The target is a HEAT repeat domain-containing protein from Streptomycetaceae.

Target sequence: MVLREGQNPEDVEEVIRALGGSEDTRVVREFFGGRREVEWPIGDDLKLVQGEDGTSHCRYVQVLGDDEDDVMAAIESCEESLRPWSYEDLIRFYDLASGSEEGPHAVLRLALGAPPSPDDDFVARVLKSLGSSDPEIRDAGVLAAATYALSAFVPRLSELASSDADPEVRDTARATLEAYAGAGLT

Starting minibinder: MDYVIFFKKDGDVWLTYELIPDREDEYELRRFNGNFGYSLSTTIPADSLEDAIETAEKIIGENFIIIEFR

In silico complex, binder last:
């Protein structure tokens, strides 16, 4: 669940407490690439996670557990209280921001909230970012493509890796293609 | 080493799993589903990363690759 930028951190903590979160047992995790998560146990084999993505700095909430019914019930409670961005919202924000200073953030946020099986709407927008005249937007597009290993991105990623004018875009595209090749897409 | 990723081909779709150290003798295997509001996870008791990878491979099945992030 991708949070609204203005979401007060105390409101998230209040929802966690209402779900049975224990302040005594919260855990902070730091991941490679600057991702940070705070975990709150809310039951046996059930926890709520508030995270921040290391590249986009988008904030998100996840429910982790081994029982689908318990996970879905906690998600519904979070959605009612926090009203996170929908996938339709993220698409709309991309379309409003894609050619501006907000373009890199817009495509990264879209990738964070995209459905499990990405549709043509997602693919088209990532490809648009990959073709941007702005190297920061192209680089963000490559990172979004790295989130979803799709063969549709391979021709443009190959072009960026071999001949993009920006060295960071070339390096990011090469790293993404190495992961794709390991997965058998190239 | 912060975590390990598995990429699995399932028909025309690629699935991503994250294997994350949790606490002493425990690892968490998360299945990425593209919606950060919903993730199924399982706890893997293991004495080492190598043992956790072996258990994760049994859960994931066949047709995958492993990438380690340090």
């Amino acid at each position: 669940m991708v949070l609204r930028e203005g979401q007060n951190p105390e409101d998230v903590e209040e929802v966690i407490r209402a779900l049975g979160g224990s302040e005594d047992t919260r855990v902070v995790r730091e991941f490679f690439g600057g991702r940070r998560e705070v975990e709150w146990p809310i039951g046996d084999d059930l926890k709520l996670v508030q995270g921040e993505d290391g590249t986009s700095h988008c904030r998100y909430v996840q429910v982790l557990g081994d029982d689908e019914d318990d996970v879905m019930a906690a998600i519904e409670s979070c959605e009612e209280s926090l009203r996170p961005w929908s996938y339709e919202d993220l698409i709309r924000f991309y379309d409003l921001a894609s050619g501006s200073e907000e373009g890199p953030h817009a495509v990264l946020r879209l990738a964070l909230g995209a459905p499990p099986s990405p549709d043509d709407d997602f693919v088209a927008r990532v490809l648009k970012s990959l073709g941007s005249s702005d190297p920061e937007i192209r680089d963000a597009g490559v990172l979004a493509a790295a989130t979803y290993a799709l063969s549709a991105f391979v021709p443009r990623l190959s072009e960026l890796a071999s001949s993009d004018a920006d060295p960071e875009v070339r390096d990011t595209a090469r790293a993404t293609l190495e992961a794709y090749a390991g997965a058998g897409l190239t | 080493m912060d975590y390990v990723i598995f990429f699995k081909k399932d028909g025309d779709v690629w699935l991503t799993y994250e294997l994350i150290p949790d606490r002493e003798d425990e690892y968490e295997l998360r299945r990425f589903n593209g919606n950060f509001g919903y993730s199924l996870s399982t706890t893997i008791p293991a004495d080492s990363l190598e043992d956790a990878i072996e258990t994760a491979e049994k859960i994931i099945g066949e047709n995958f690759i492993i990438i380690e992030f340090r």

Every structure and outcome here is computed, and none has been measured.

## Candidate 1

The binder takes two loop edits, Asp2 to Glu and Asn33 to His. The starting design, the first parent sequence, has no reliable placement on the target, so its contacts are unknown. Predicted binding is essentially unchanged. The placement stays uncertain, and neither edit is kept.

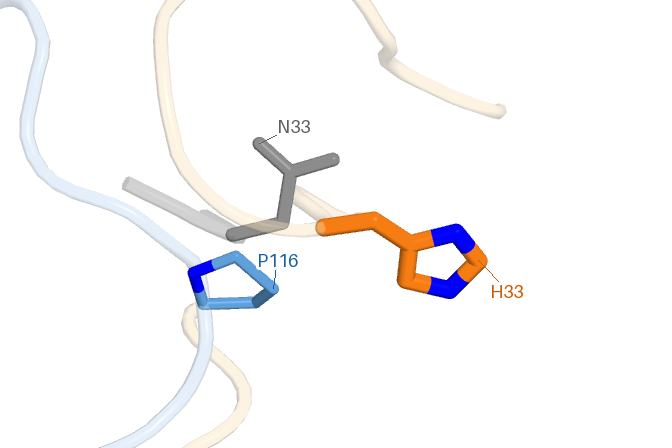
Asn33 to His near target Pro116, with the old side chain gray, the new one orange and the target blue. Dashes in these pictures mark polar contacts in a single prediction; the discussion ignores those that don't recur across predictions.

## Candidate 2

Trp14 to Tyr and Ser39 to Ala alter strands 2 and 4, again with no known contacts. This candidate is predicted to bind more tightly and becomes the parent sequence. A defined complex appears: Ala39 forms a backbone hydrogen bond with target Val63, while Tyr14 grazes target Ala149. Strand pairing probably anchors the binder, though either edit could be responsible.

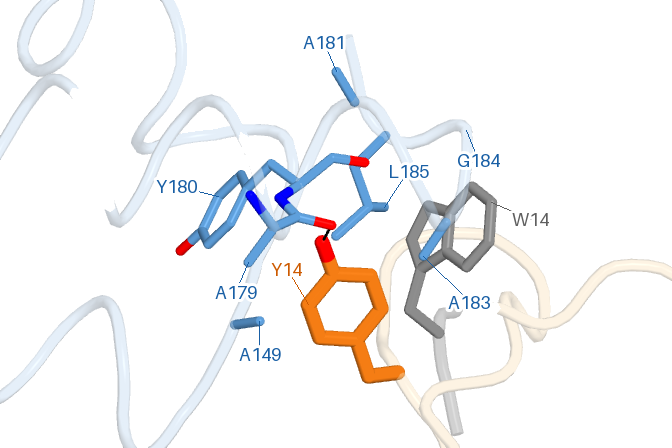
Trp14 to Tyr, with target Ala149, Tyr180 and Leu185.

## Candidate 3

The edits are Asp12 to Phe, Tyr14 to Lys and Gly34 to Met. Asp12 has no consistent partner, Tyr14 grazes target Ala149, and loop residue Gly34 brushes target Ala114, Pro115 and Pro116. Predicted binding is far weaker. No dependable complex remains to show which edit does the damage.

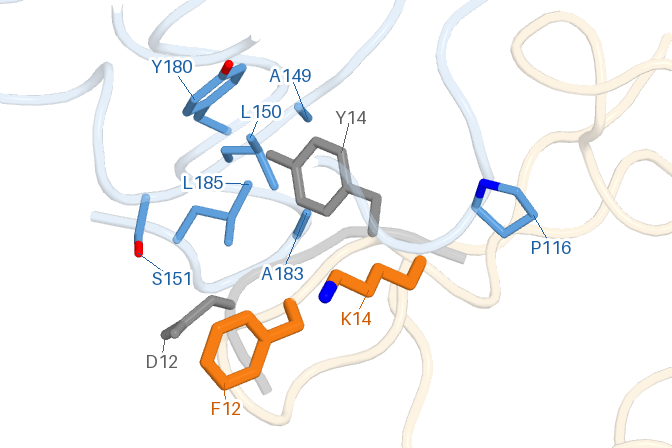
Tyr14 to Lys and Asp12 to Phe, with target Pro116, Ala149 and Leu150.

## Candidate 4

Phe69 to Leu and Arg70 to Val change the binder's C-terminus, where Phe69 rests against target Phe32 and Arg70 just reaches it. The calculation disfavors the pair. The binder's position becomes uncertain, possibly because leucine cannot reproduce the contact between aromatic rings.

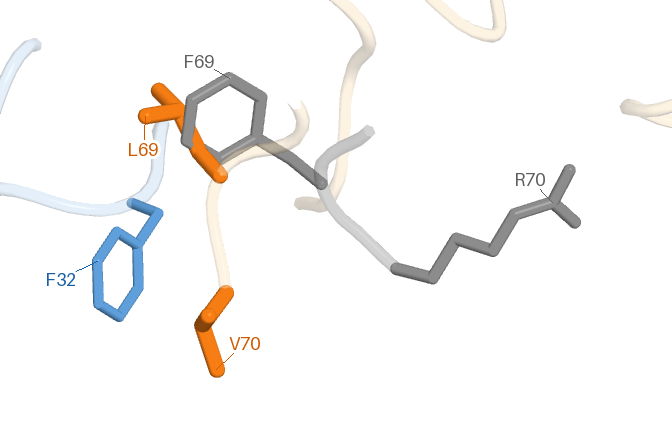
Phe69 to Leu and Arg70 to Val, with target Phe32.

## Candidate 5

Glu28 to Thr replaces a strand 3 residue that forms a salt bridge with target Lys47 but lies near target Glu39. Leu40 to Tyr replaces a contact with target Glu68. The candidate comes out behind in the prediction and has no settled placement. The lost bridge or the bulkier ring may be the cause.

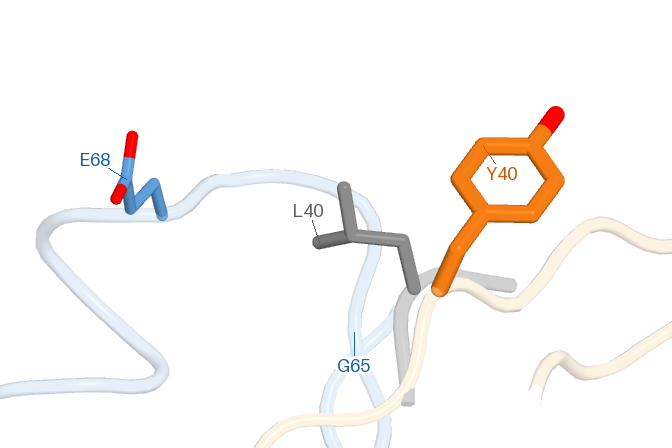
Leu40 to Tyr, with target Gly65 and Glu68.

## Candidate 6

Asp12 to Tyr changes a loop residue without a steady partner, and Phe69 to Ala removes the ring that meets target Phe32. Predicted binding is much weaker, with no reliable docking. Both replacements of Phe69 accompany losses, suggesting that its ring matters, although neither is tested alone.

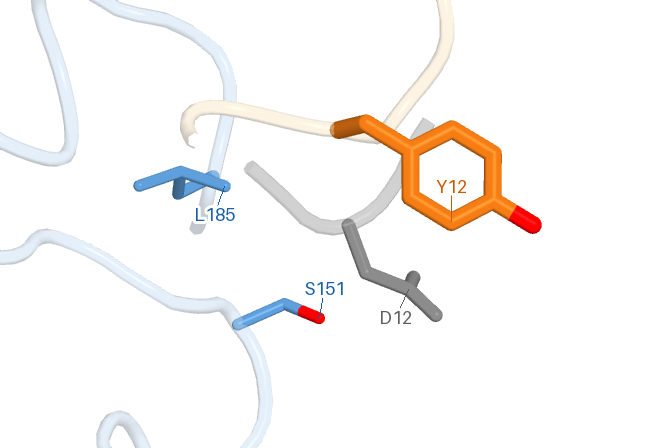
Asp12 to Tyr, with target Ser151 and Leu185.

## Candidate 7

Arg30 to Gln comes with Ala39 to Val. Arg30 forms salt bridges with target Glu37 and Glu39 and touches Leu64, though target Arg29 and Arg35 are close; Ala39 pairs with the target's Val63 backbone. The calculation strongly disfavors this candidate and finds no clear complex. Glutamine cannot form those bridges, and branched valine may crowd the paired strands.

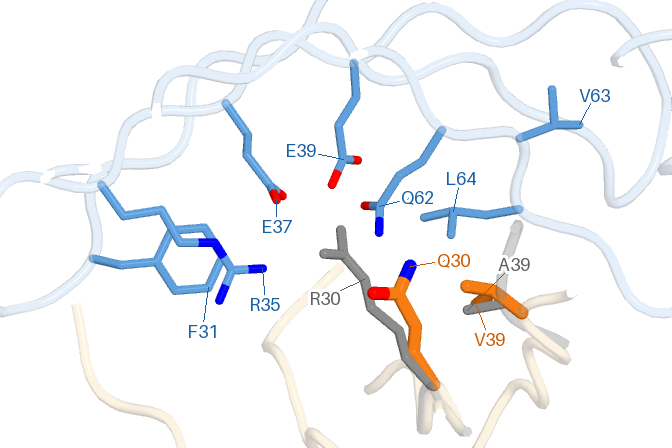
Arg30 to Gln and Ala39 to Val, overlaid on the parent's pose, with target Glu37, Glu39 and Val63.

## Candidate 8

Gly34 to Arg and Gly37 to Pro share a binder loop. Gly34 lightly contacts the target around Pro115, and Gly37 skims target Met1, Val61 through Val63, and Ile75. The candidate falls far behind in the prediction, losing its defined placement. Proline restricts the backbone and lacks an amide hydrogen, which may obstruct pairing; arginine's bulk could also contribute.

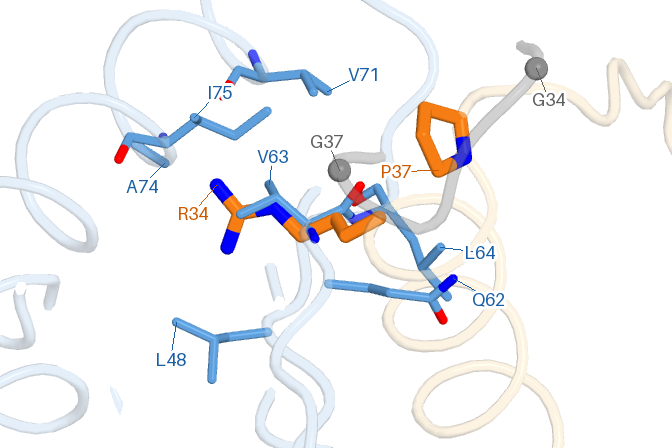
Gly37 to Pro and Gly34 to Arg, overlaid on the parent's pose, with target Gln62, Val63 and Ile75.

## Candidate 9

This candidate combines Ile5 to Arg, Phe36 to Trp and Leu40 to Ile. Ile5 has no regular contact, loop residue Phe36 lies against target Tyr60 and Leu112, and Leu40 meets target Glu68. Predicted binding is stronger, and all three edits are kept.

Trp36 sits against target Pro115, Pro116 and Tyr148, hydrogen bonding to Tyr148 and the Ala114 backbone, while its own backbone bonds to target Gln62. The indole's broad face and polar NH plausibly suit this site. Credit may be shared, since Arg5 bonds to the target's Thr147 backbone, Ile40 adds target Asp66, and binder Met1 pairs with target Glu30 and Phe32.

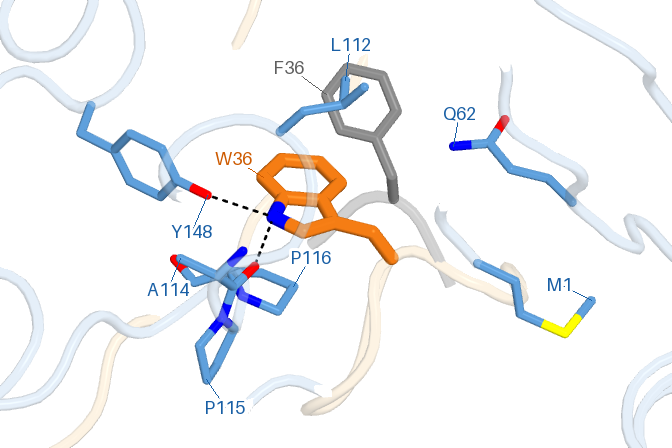
Phe36 to Trp, with target Ala114, Pro115, Pro116 and Tyr148.

## Candidate 10

Tyr3 to Leu, Phe7 to Arg and Trp36 to Tyr replace three aromatics. Tyr3 contacts target Phe31 and Arg35, Phe7 covers target Tyr148 and Ala149, and Trp36 occupies the proline-lined site. The result is predicted to bind far more weakly. Leu3 only grazes Arg35, Arg7 retains just Tyr148, and Tyr36 shifts to target Tyr60 and Leu112, bonding to the target's Met1 backbone. These packing losses probably add up.

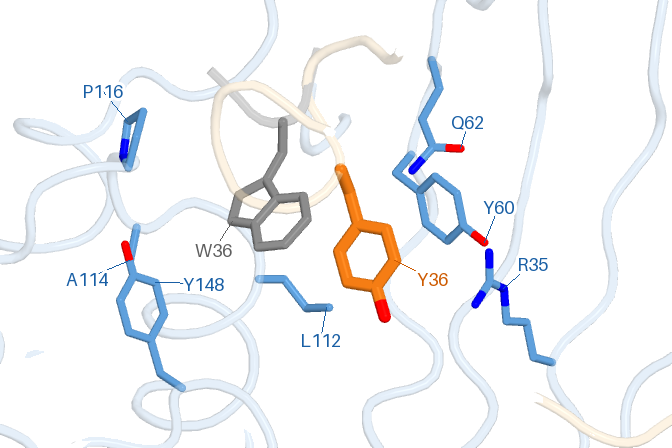
Trp36 to Tyr, with target Tyr60, Leu112 and Tyr148.

## Candidate 11

The edits are Tyr3 to Thr, Tyr14 to Phe and Asn35 to Asp. Tyr3 lies on target Phe31 and Arg35, Tyr14 now touches and bonds to target Ser117, and Asn35 brushes target Pro116. Predicted binding weakens. Thr3 keeps only Phe31, Phe14 moves to target Ala149 and Leu150, and Asp35 makes little contact. Binder Thr16 also releases Pro116, so a looser hold on that target loop may contribute.

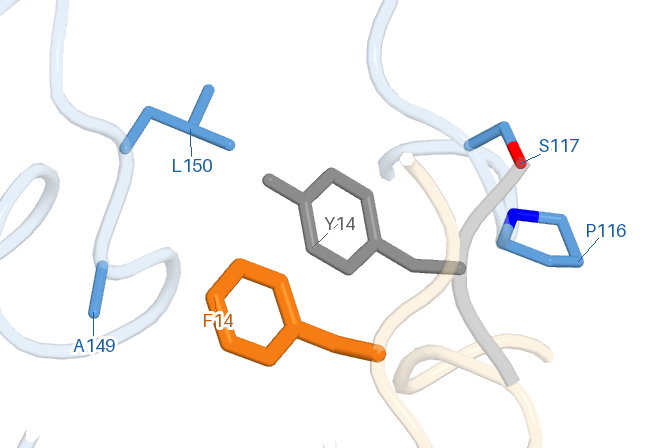
Tyr14 to Phe, with target Ser117, Ala149 and Leu150.

## Candidate 12

Lys9 to Phe changes a strand 1 residue with no stable contact, and Gly37 to Ser changes one paired with the target's Val63 backbone. The calculation favors this candidate, making it the parent sequence. Ser37 preserves the pairing, bonds to the target's Met1 backbone and touches target Ile75; binder Val13 gains target Ser117. Phe9 finds no steady partner, so serine is the likelier, though unproven, contributor.

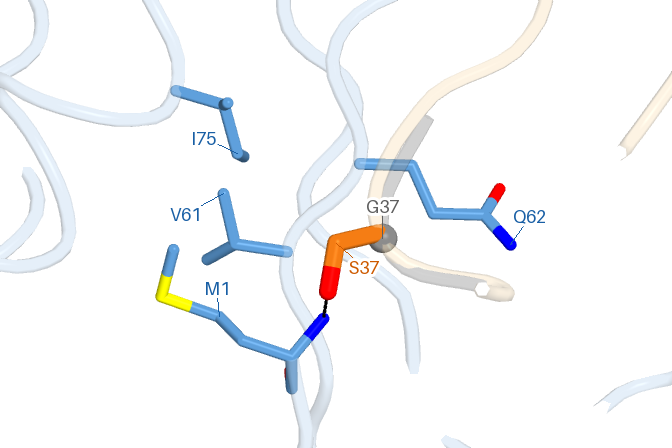
Gly37 to Ser, with target Met1 and Ile75.

## Candidate 13

Ser37 to Phe removes the hydroxyl beside target Met1, and Tyr38 to Glu replaces a ring lying on the target helix at Val71 and Met72. The pair comes out behind in the prediction. Phe37 keeps the Val63 pairing and touches target Met1, Val2 and Gly113, but loses the Met1 hydrogen bond. Glu38 places a charge against target Val71 and Ile75, probably a poor match for that nonpolar surface.

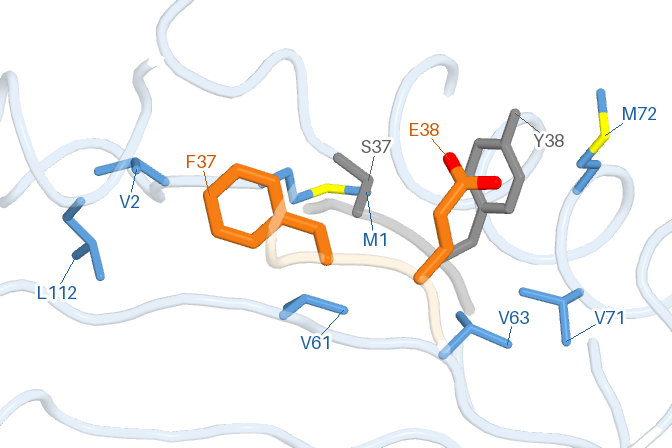
Ser37 to Phe and Tyr38 to Glu, with target Met1, Val71 and Met72.

## Candidate 14

Tyr3 to Leu accompanies Ile66 to Lys. Tyr3 spans target Phe31 and Arg35, whereas Ile66 scarcely reaches target Ala183. This version is predicted to bind more weakly. Leu3 merely brushes Arg35, Lys66 has no lasting contact, and binder Met1 loses its bond to target Phe32. Leucine seems unable to cover the surface that the ring does.

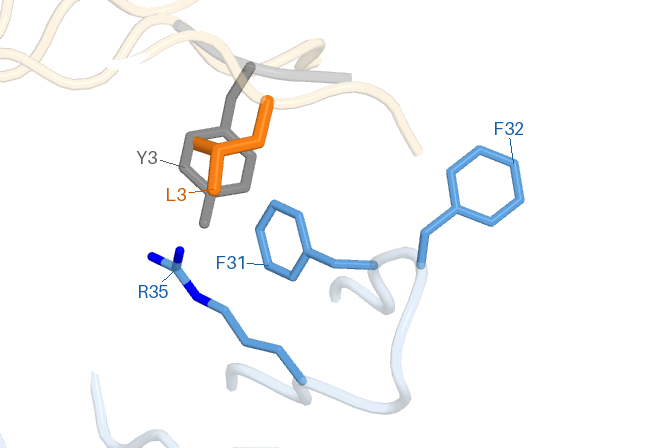
Tyr3 to Leu, with target Phe31, Phe32 and Arg35.

## Candidate 15

Arg5 to Lys and Ile20 to Met alter strands 1 and 2. Arg5 bonds to the target's Thr147 backbone but sits near target Arg35, and Ile20 touches target Phe31. The candidate comes out ahead in the prediction, and both edits carry forward. Lys5 keeps the bond without the close positive neighbor, while Met20 retains Phe31. Reduced repulsion is a plausible reason, though flexible methionine may also fit better.

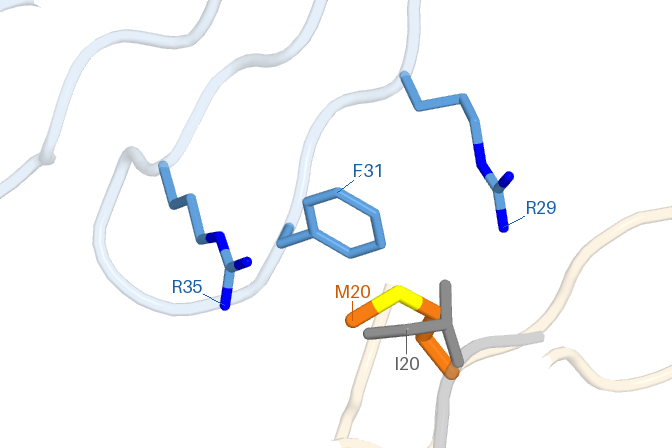
Ile20 to Met, with target Arg29, Phe31 and Arg35.

## Candidate 16

Glu28 to His replaces the salt bridge partner of target Lys47, and Trp36 to Phe replaces the indole against target Pro115, Pro116 and Tyr148. The calculation disfavors the combination. His28 hardly reaches Lys47, and Phe36 settles on target Tyr60, Gln62 and Leu112. Like tyrosine, phenylalanine misses the proline-lined site, which may explain part of the loss.

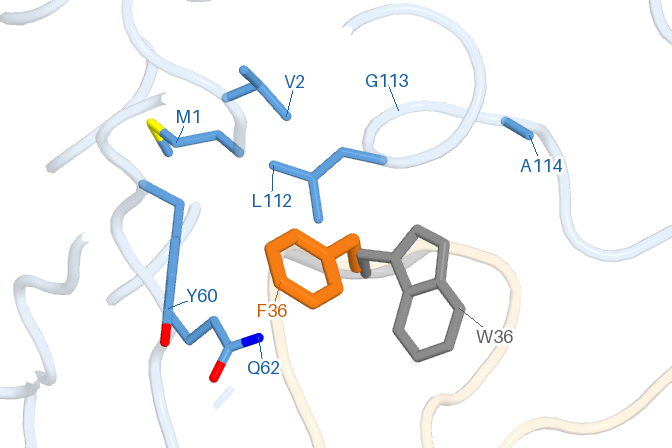
Trp36 to Phe, with target Tyr60, Gln62 and Leu112.

## Candidate 17

Asp2 to Glu, Tyr3 to Leu and Lys5 to Arg cluster near the binder's N-terminus. Asp2 grazes target Phe32, Tyr3 covers target Phe31 and Arg35, and Lys5 bonds to target Thr147. Predicted binding is far weaker. Glu2 rests on Phe32, but Leu3 loses Arg35, and Arg5 approaches that same positive residue without the Thr147 bond. Lost packing and renewed repulsion probably combine.

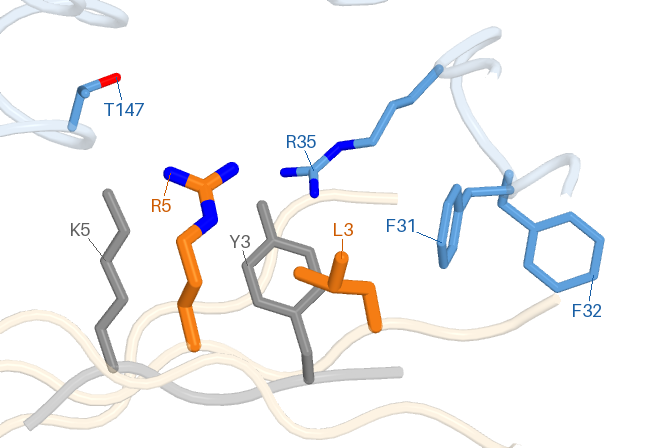
Tyr3 to Leu and Lys5 to Arg, with target Phe31, Arg35 and Thr147.

## What the predictions favor

Candidate 15 is the best design, with a confidently modelled interface and far stronger predicted binding than the start. Its changed residues are Lys5, Phe9, Tyr14, Met20, Trp36, Ser37, Ala39 and Ile40.

Final sequence: MDYVKFFKFDGDVYLTYELMPDREDEYELRRFNGNWSYAISTTIPADSLEDAIETAEKIIGENFIIIEFR

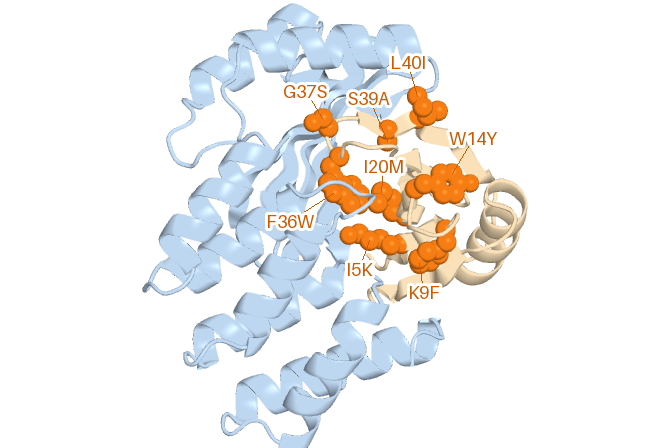
The final complex, with the target pale blue, the binder pale orange and side chains that differ from the start as orange spheres.

The predictions favor backbone pairing of binder residues 37, 39 and 41 with target Val63 and Gly65, with small side chains at 37 and 39, here serine and alanine. They favor tryptophan at 36 against target Pro115, Pro116 and Tyr148. Further aromatics appear to carry the interface: Tyr3 on target Phe31 and Arg35, Phe7 on target Tyr148, Tyr38 on target Val71 and Met72, and Phe69 on target Phe32. The preferred charges are Arg30 facing target Glu37 and Glu39, Glu28 facing target Lys47, and Lys5 reaching target Thr147.

Because edits come in groups, each preference is an inference. On that basis, the calculations argue against smaller rings at binder position 36, proline or bulk at 37, nonaromatic residues at 3 or 69, charges at 7 or 38, and losing the salt bridges at 28 and 30.